Interviewer: What surface of the target does the binder cover?

Designer: It covers a patch of beta strands and nearby loops, mixing hydrophobic and polar side chains, on a sequence from the Bacillaceae preprotein translocase subunit SecA.

Interviewer: The target sequence is: MYLVHFFENKIELLNQLLGSVPAVGEMITVKGRKGKVTDVNQIDDKHVHVQITVEKVVVKNKLTAADLAKKKKR

The starting nanobody is: EVQLVESGGGLVQPGGSLRLSCTASGMDISNYVVGWYRQAPGNQRELAATISNQGLTLYADSVKGRFTISRDKNTVYLQMNSLKPEDTAVYYCHLLRIRGPYDYDHYWGQGTQVTVSS

Here is the predicted structure of the unmutated complex.
């Protein structure tokens, strides 16, 4: 069991208890958003610092008149 | 300058209880990960309990269900119940200051002796 601190750049996003150390390249969910593990630094046998890159959420679910017009163009 | 004041150690019979305290002066530890490590003679120092700056707790398997870590402002507590002879060790207050994934510092107390013996 590890106390894992997740960072984006120099900012800690959250910490969690995990049964294993995350691997570089692993996809995780942070505060409802997906992120990819980019680096892992185990600072002692119970504390781990993990860098992630969080995917930005783009609001694409809003339909505009242009979007509806594109779907009907045929 | 940071000063850590530990208290609550001592001699206790098996099955007894002790409460350790560690107070940090000269600094605000609200954003620190804090905890207690212990070292018995001939052994490596090991984590007993830690509590994150977000209130998550982690215990060594050997103390789960018997020890409870808590924090209040600049004080860290370890309630130790159902003590066993194998809990005999020097207990060290531990603070971890984290500024980034590669920028962190450890702070250690002087240690307080806990002896569990009939």
């Amino acid at each position: 069991m590890y106390l894992v601190h997740f960072f984006e750049n120099k900012i800690e996003l959250l910490n969690q208890l995990l049964g294993s150390v995350p691997a570089v390249g692993e996809m995780i969910t942070v505060k409802g958003r997906k992120g990819k593990v980019t680096d892992v630094n185990q600072i002692d046998d119970k504390h781990v610092h993990v860098q992630i890159t969080v995917e930005k959420v783009v609001v694409k679910n809003k339909l505009t008149a242009a979007d509806l017009a594109k779907k009907k163009k045929r | 300058e940071v000063q850590l004041v530990e208290s609550g150690g001592g001699l206790v019979q098996p099955g007894g209880s002790l409460r350790l305290s560690c107070t940090a002066s000269g600094m605000d530890i609200s954003n620190y990960v804090v905890g207690w490590y212990r070292q018995a003679p001939g052994n490596q120092r090991e984590l007993a309990a830690t509590i994150s700056n977000q209130g998550l707790t982690l215990y060594a398997d050997s103390v789960k269900g018997r020890f409870t870590i808590s924090r209040d402002k600049n004080t860290v507590y370890l309630q130790m119940n159902s003590l066993k002879p194998e809990d005999t060790a020097v207990y060290y207050c531990h603070l971890l200051r984290i500024r980034g994934p590669y920028d962190y510092d450890h702070y250690w107390g002087q240690g307080t002796q806990v002896t569990v013996s009939s």

Both are numbered sequentially, without an antibody scheme. What evidence is there?

Designer: Every structure and outcome comes from a structure prediction model, with no binding measurements.

Interviewer: Each step modifies the template, the best design so far. How does L96F in CDR3 fare?

Designer: It is disfavored by the calculation. The binder's Leu96 rests against target His47, whereas the phenylalanine variant cannot be placed reliably. The ring may be too bulky.

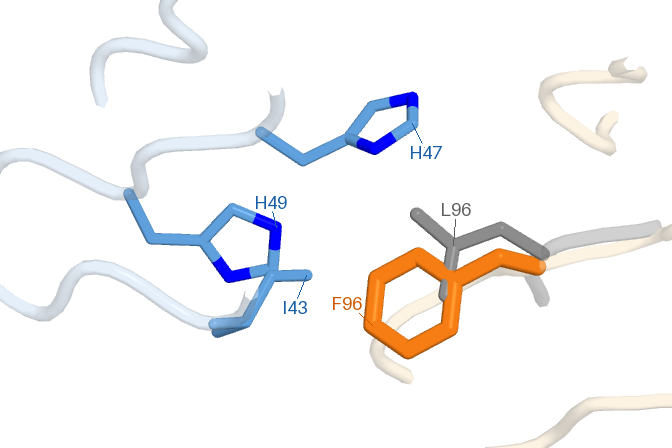
L96F overlaid on the template's pose near target Ile43, His47 and His49, with the old side chain gray, the new one orange and target residues blue. Each close-up shows one of several predicted models, with close polar atoms joined by dashes; the text goes by what most predictions agree on, which may be fewer bonds.

Interviewer: What about L56D in CDR2?

Designer: That is predicted to be deleterious. Leucine lies against target Asn15 and Gln16, and with aspartate the docking becomes uncertain. Partly burying a charge there could be costly.

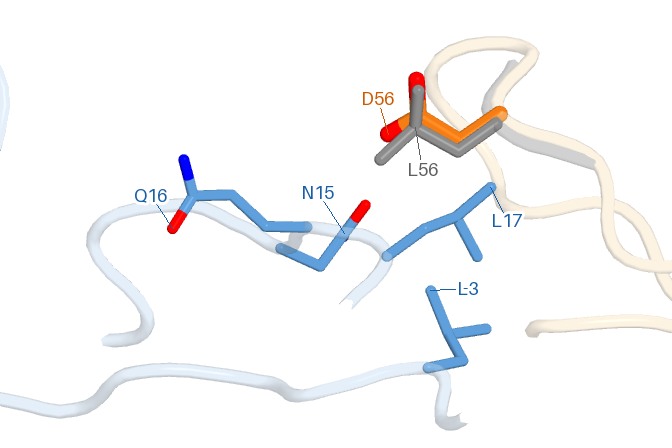
L56D overlaid on the template's pose beside target Leu3, Asn15, Gln16 and Leu17.

Interviewer: And G100L in CDR3?

Designer: The calculation disfavors it. Glycine only grazes target Phe7, Lys10 and His49, and leucine yields no dependable complex. The loop may need glycine's small size or backbone freedom.

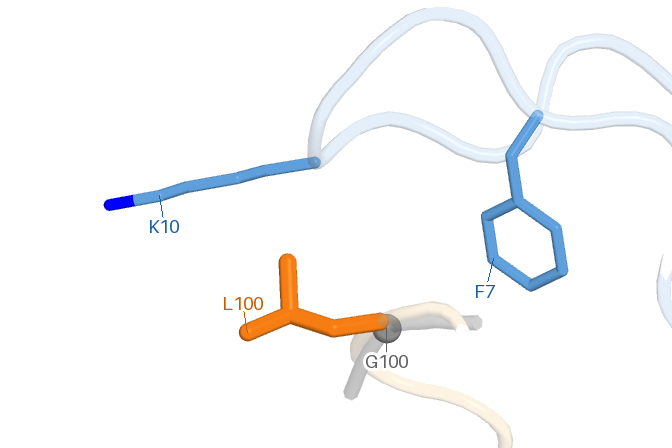
G100L near target Phe7 and Lys10.

Interviewer: What does S52L do in CDR2?

Designer: It is predicted to be deleterious. Serine sits against target Leu3 and hydrogen-bonds to Asn15. Leucine's larger side chain cannot form that bond, which may explain its uncertain placement.

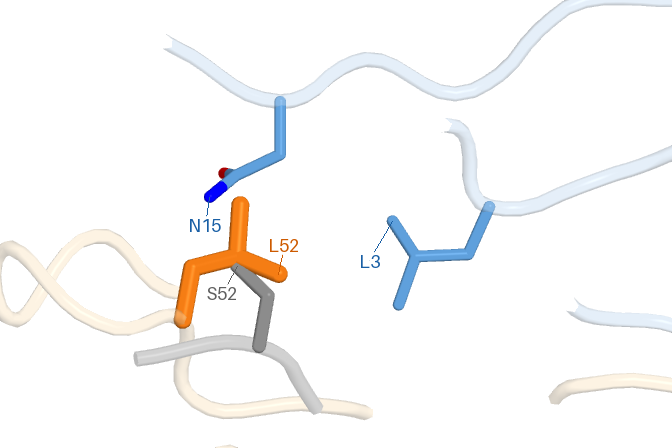
S52L beside target Leu3 and Asn15.

Interviewer: How about V33I in CDR1?

Designer: This replacement is disfavored. Valine lightly brushes target Leu3, His5 and His47, yet an extra methylene leaves the complex poorly defined. Perhaps there is little spare room.

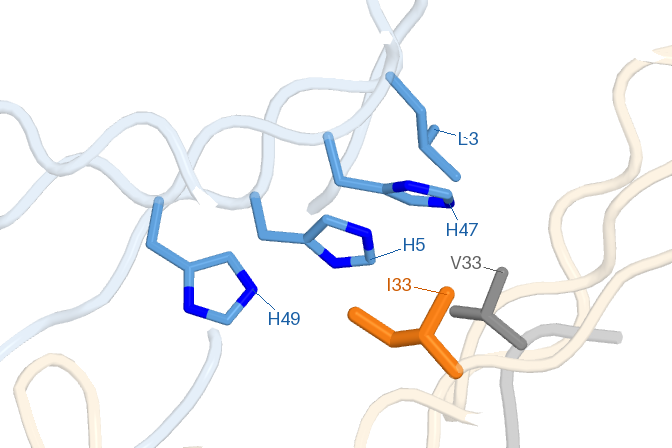
V33I near target Leu3, His5, His47 and His49.

Interviewer: What happens with Q54N in CDR2?

Designer: It is predicted to be neutral, so the template stays. Glutamine meets target Leu14 and Asn15, hydrogen-bonding to the latter's backbone, while the shorter asparagine hardly reaches Asn15. Elsewhere, binder Tyr37 gains a hydrogen bond to target His47, and binder Pro101 loses contact with target Gln51. The gains and losses may balance.

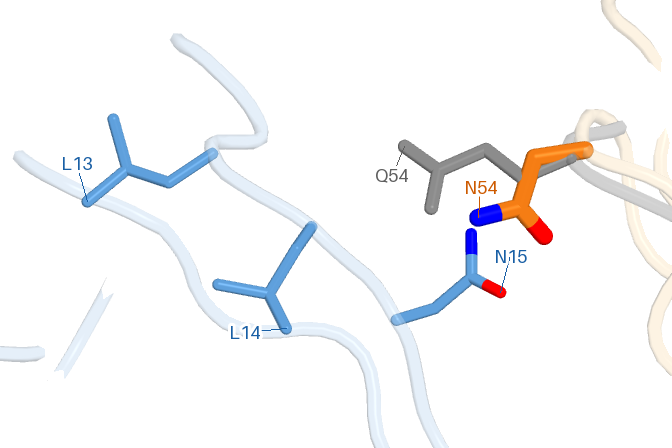
Q54N beside target Leu13, Leu14 and Asn15.

Interviewer: And Q54E?

Designer: Glutamate is disfavored by the calculation, and no trustworthy arrangement emerges. It keeps glutamine's shape but brings a negative charge toward target Leu14 and Asn15.

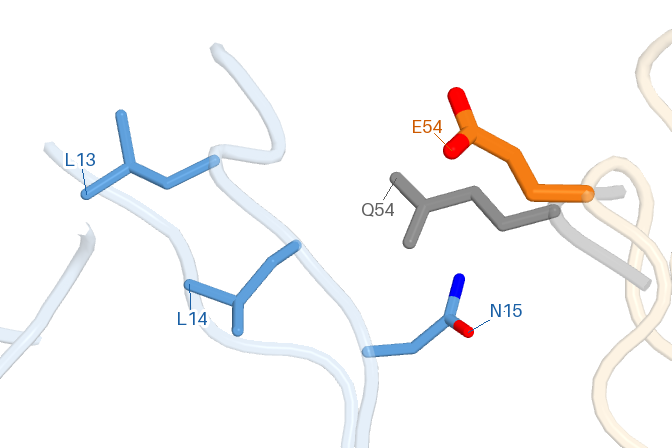
Q54E overlaid on the template's pose beside target Leu13, Leu14 and Asn15.

Interviewer: What comes of G100M?

Designer: The prediction is deleterious. Glycine's glancing contacts give way to an unsettled complex. Methionine is more flexible than leucine, so the difficulty may be having a sizable side chain at all.

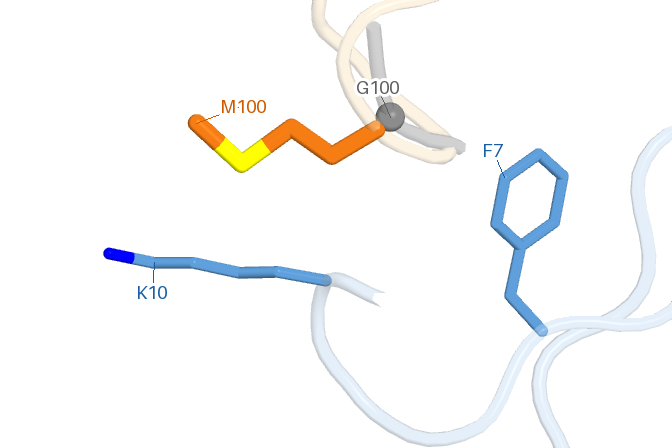
G100M near target Phe7 and Lys10.

Interviewer: How does Q54L compare?

Designer: It is predicted to be neutral and is not kept. Leucine retains the contacts with target Leu14 and Asn15 without the hydrogen bond, suggesting that bond is dispensable.

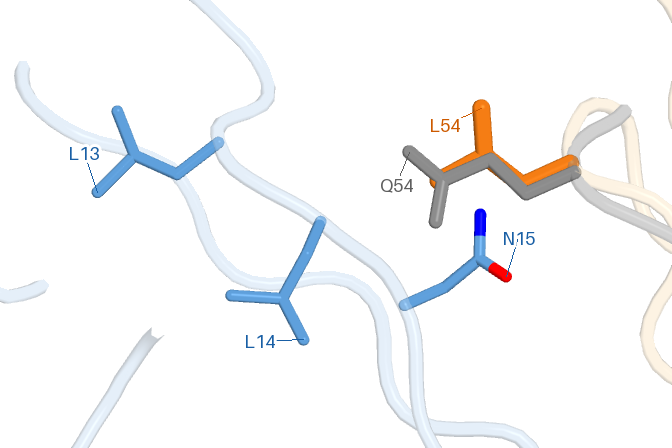
Q54L beside target Leu13, Leu14 and Asn15.

Interviewer: And Q54K?

Designer: The calculation disfavors it. Glutamine's fit against target Leu14 and Asn15 has no reliable counterpart with lysine. Since asparagine and leucine are tolerated while glutamate and lysine are not, charge of either sign seems the likely problem.

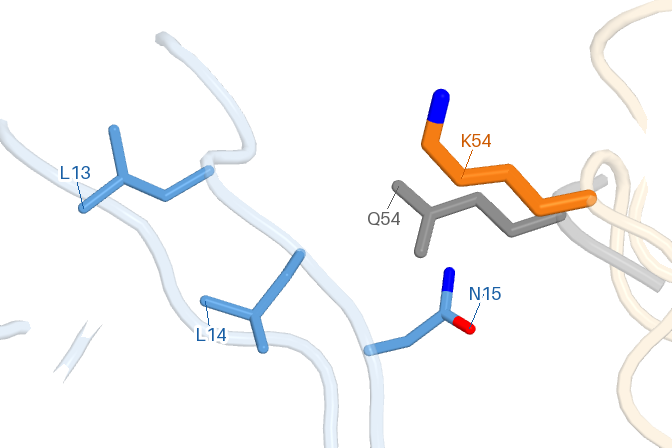
Q54K overlaid on the template's pose beside target Leu13, Leu14 and Asn15.

Interviewer: What about L96S?

Designer: This step is predicted to be deleterious, and the binder's position becomes unclear. Small, polar serine probably cannot cover target His47 as leucine does.

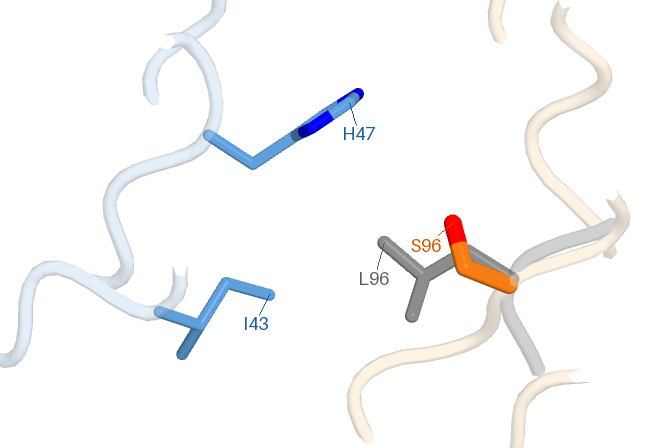
L96S overlaid on the template's pose near target Ile43 and His47.

Interviewer: And L56V?

Designer: Valine is favored by the calculation and enters the template. It keeps leucine's contact with target Gln16, gives up Asn15, and picks up Leu3 and Leu17. A compact, branched side chain plausibly nestles better against those hydrophobic residues, which would also make poor neighbors for aspartate.

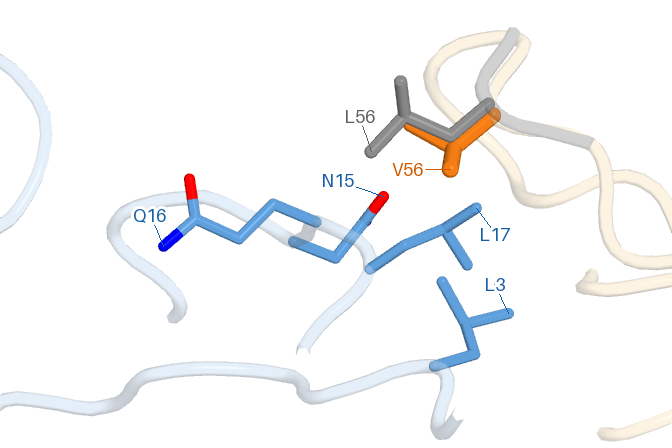
L56V beside target Leu3, Asn15, Gln16 and Leu17.

Interviewer: What does N53K do in CDR2?

Designer: It is predicted to be strongly deleterious relative to the Val56 template. Asparagine hydrogen-bonds to target Asn15, while the lysine variant finds no convincing placement. A long, charged side chain may be unable to reproduce that close polar contact.

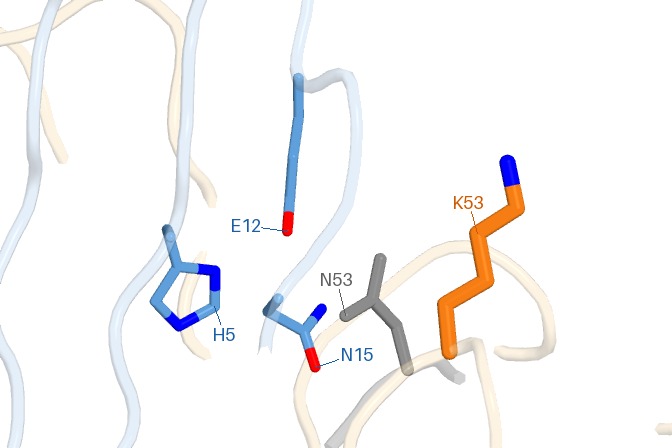
N53K near target His5, Glu12 and Asn15.

Interviewer: How about Y32D in CDR1?

Designer: It is predicted to be beneficial and joins Val56 in the template. Neither tyrosine nor aspartate touches the target consistently. Binder Asn53 gains a hydrogen bond to target Glu12, but binder Tyr37 loses its bond to target Asp44, and binder Leu58 parts from target Met1 and Tyr2. These shifts do not clearly explain the benefit.

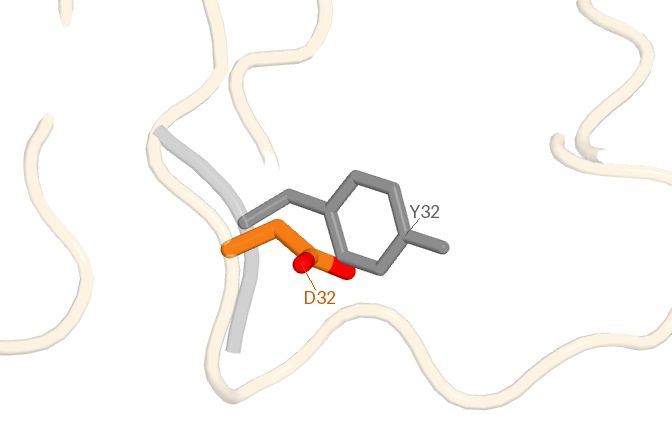
Y32D, with no target residue close enough to draw.

Interviewer: What happens with L96D?

Designer: The calculation disfavors it, leaving the template unchanged. Leucine's contact with target His47 disappears, and aspartate makes no lasting contact of its own. Together with phenylalanine and serine, this suggests a preference for a medium-sized aliphatic side chain.

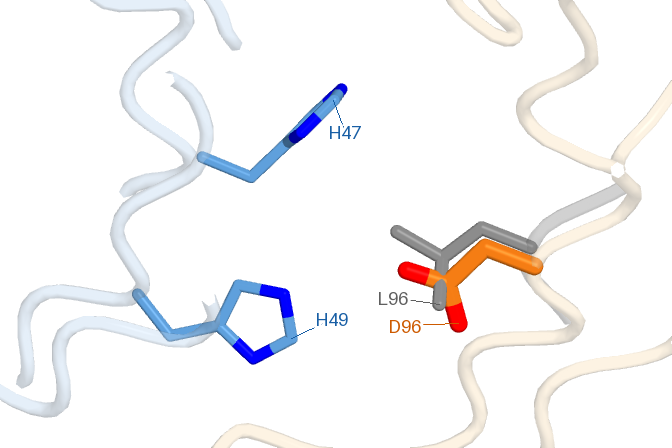
L96D near target His47 and His49.

Interviewer: And P101Y in CDR3?

Designer: That replacement is predicted to be beneficial and is kept. Proline touches target Phe7 and Gln51, and its backbone hydrogen-bonds to Asn41 and His49. Tyrosine spreads across all of these, plus target Asp39 and Val50. It hydrogen-bonds to the target backbone at Asp39, Val40, Asn41 and His49, and to the Asp39 side chain, while its own backbone still bonds to His49. A broad ring with a hydroxyl seems suited to these strands.

Elsewhere, binder Tyr37 regains target Asp44 and binder Leu58 regains target Met1 and Tyr2, although binder Tyr102 loses contact with target Asn41.

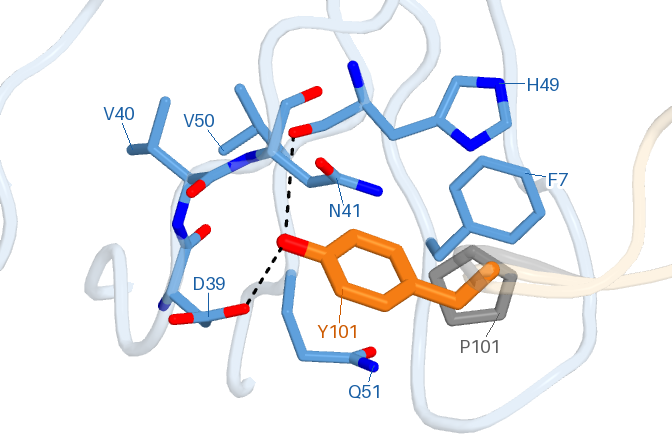
P101Y among target Phe7, Asp39, Val40, Asn41, His49, Val50 and Gln51.

Interviewer: Which design is best overall?

Designer: L56V/Y32D/P101Y is strongly favored over the start by the calculation, with moderate confidence in its predicted interface.

Its sequence is: EVQLVESGGGLVQPGGSLRLSCTASGMDISNDVVGWYRQAPGNQRELAATISNQGVTLYADSVKGRFTISRDKNTVYLQMNSLKPEDTAVYYCHLLRIRGYYDYDHYWGQGTQVTVSS

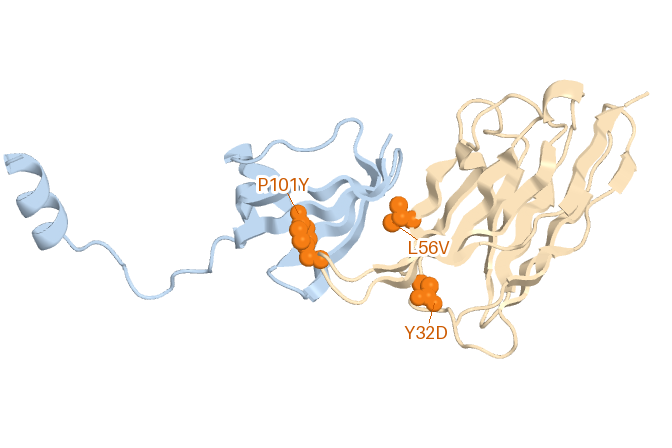
The final complex, with the target pale blue, the binder pale orange and the L56V/Y32D/P101Y side chains as orange spheres.

Interviewer: So what does this target want from a binder?

Designer: In CDR3, the predictions favor tyrosine at 101 spanning the strands around target Asn41 and His49, leucine at 96 against target His47, and glycine at 100. In CDR2, they favor small, polar Ser52 and Asn53 bonding to target Asn15, a compact hydrophobic Val56 against target Leu3 and Leu17, and an uncharged residue at 54. In CDR1, they prefer Asp32, for unclear reasons. The binder's Tyr37, Leu47, Leu58, Ile98, Tyr102 and Tyr104 also carry the modelled interface, though no step varies them.

The predictions argue against extra bulk at binder positions 33, 52 and 100, lysine at 53, charge at 54, aspartate at 56, and aromatic or small polar replacements at 96.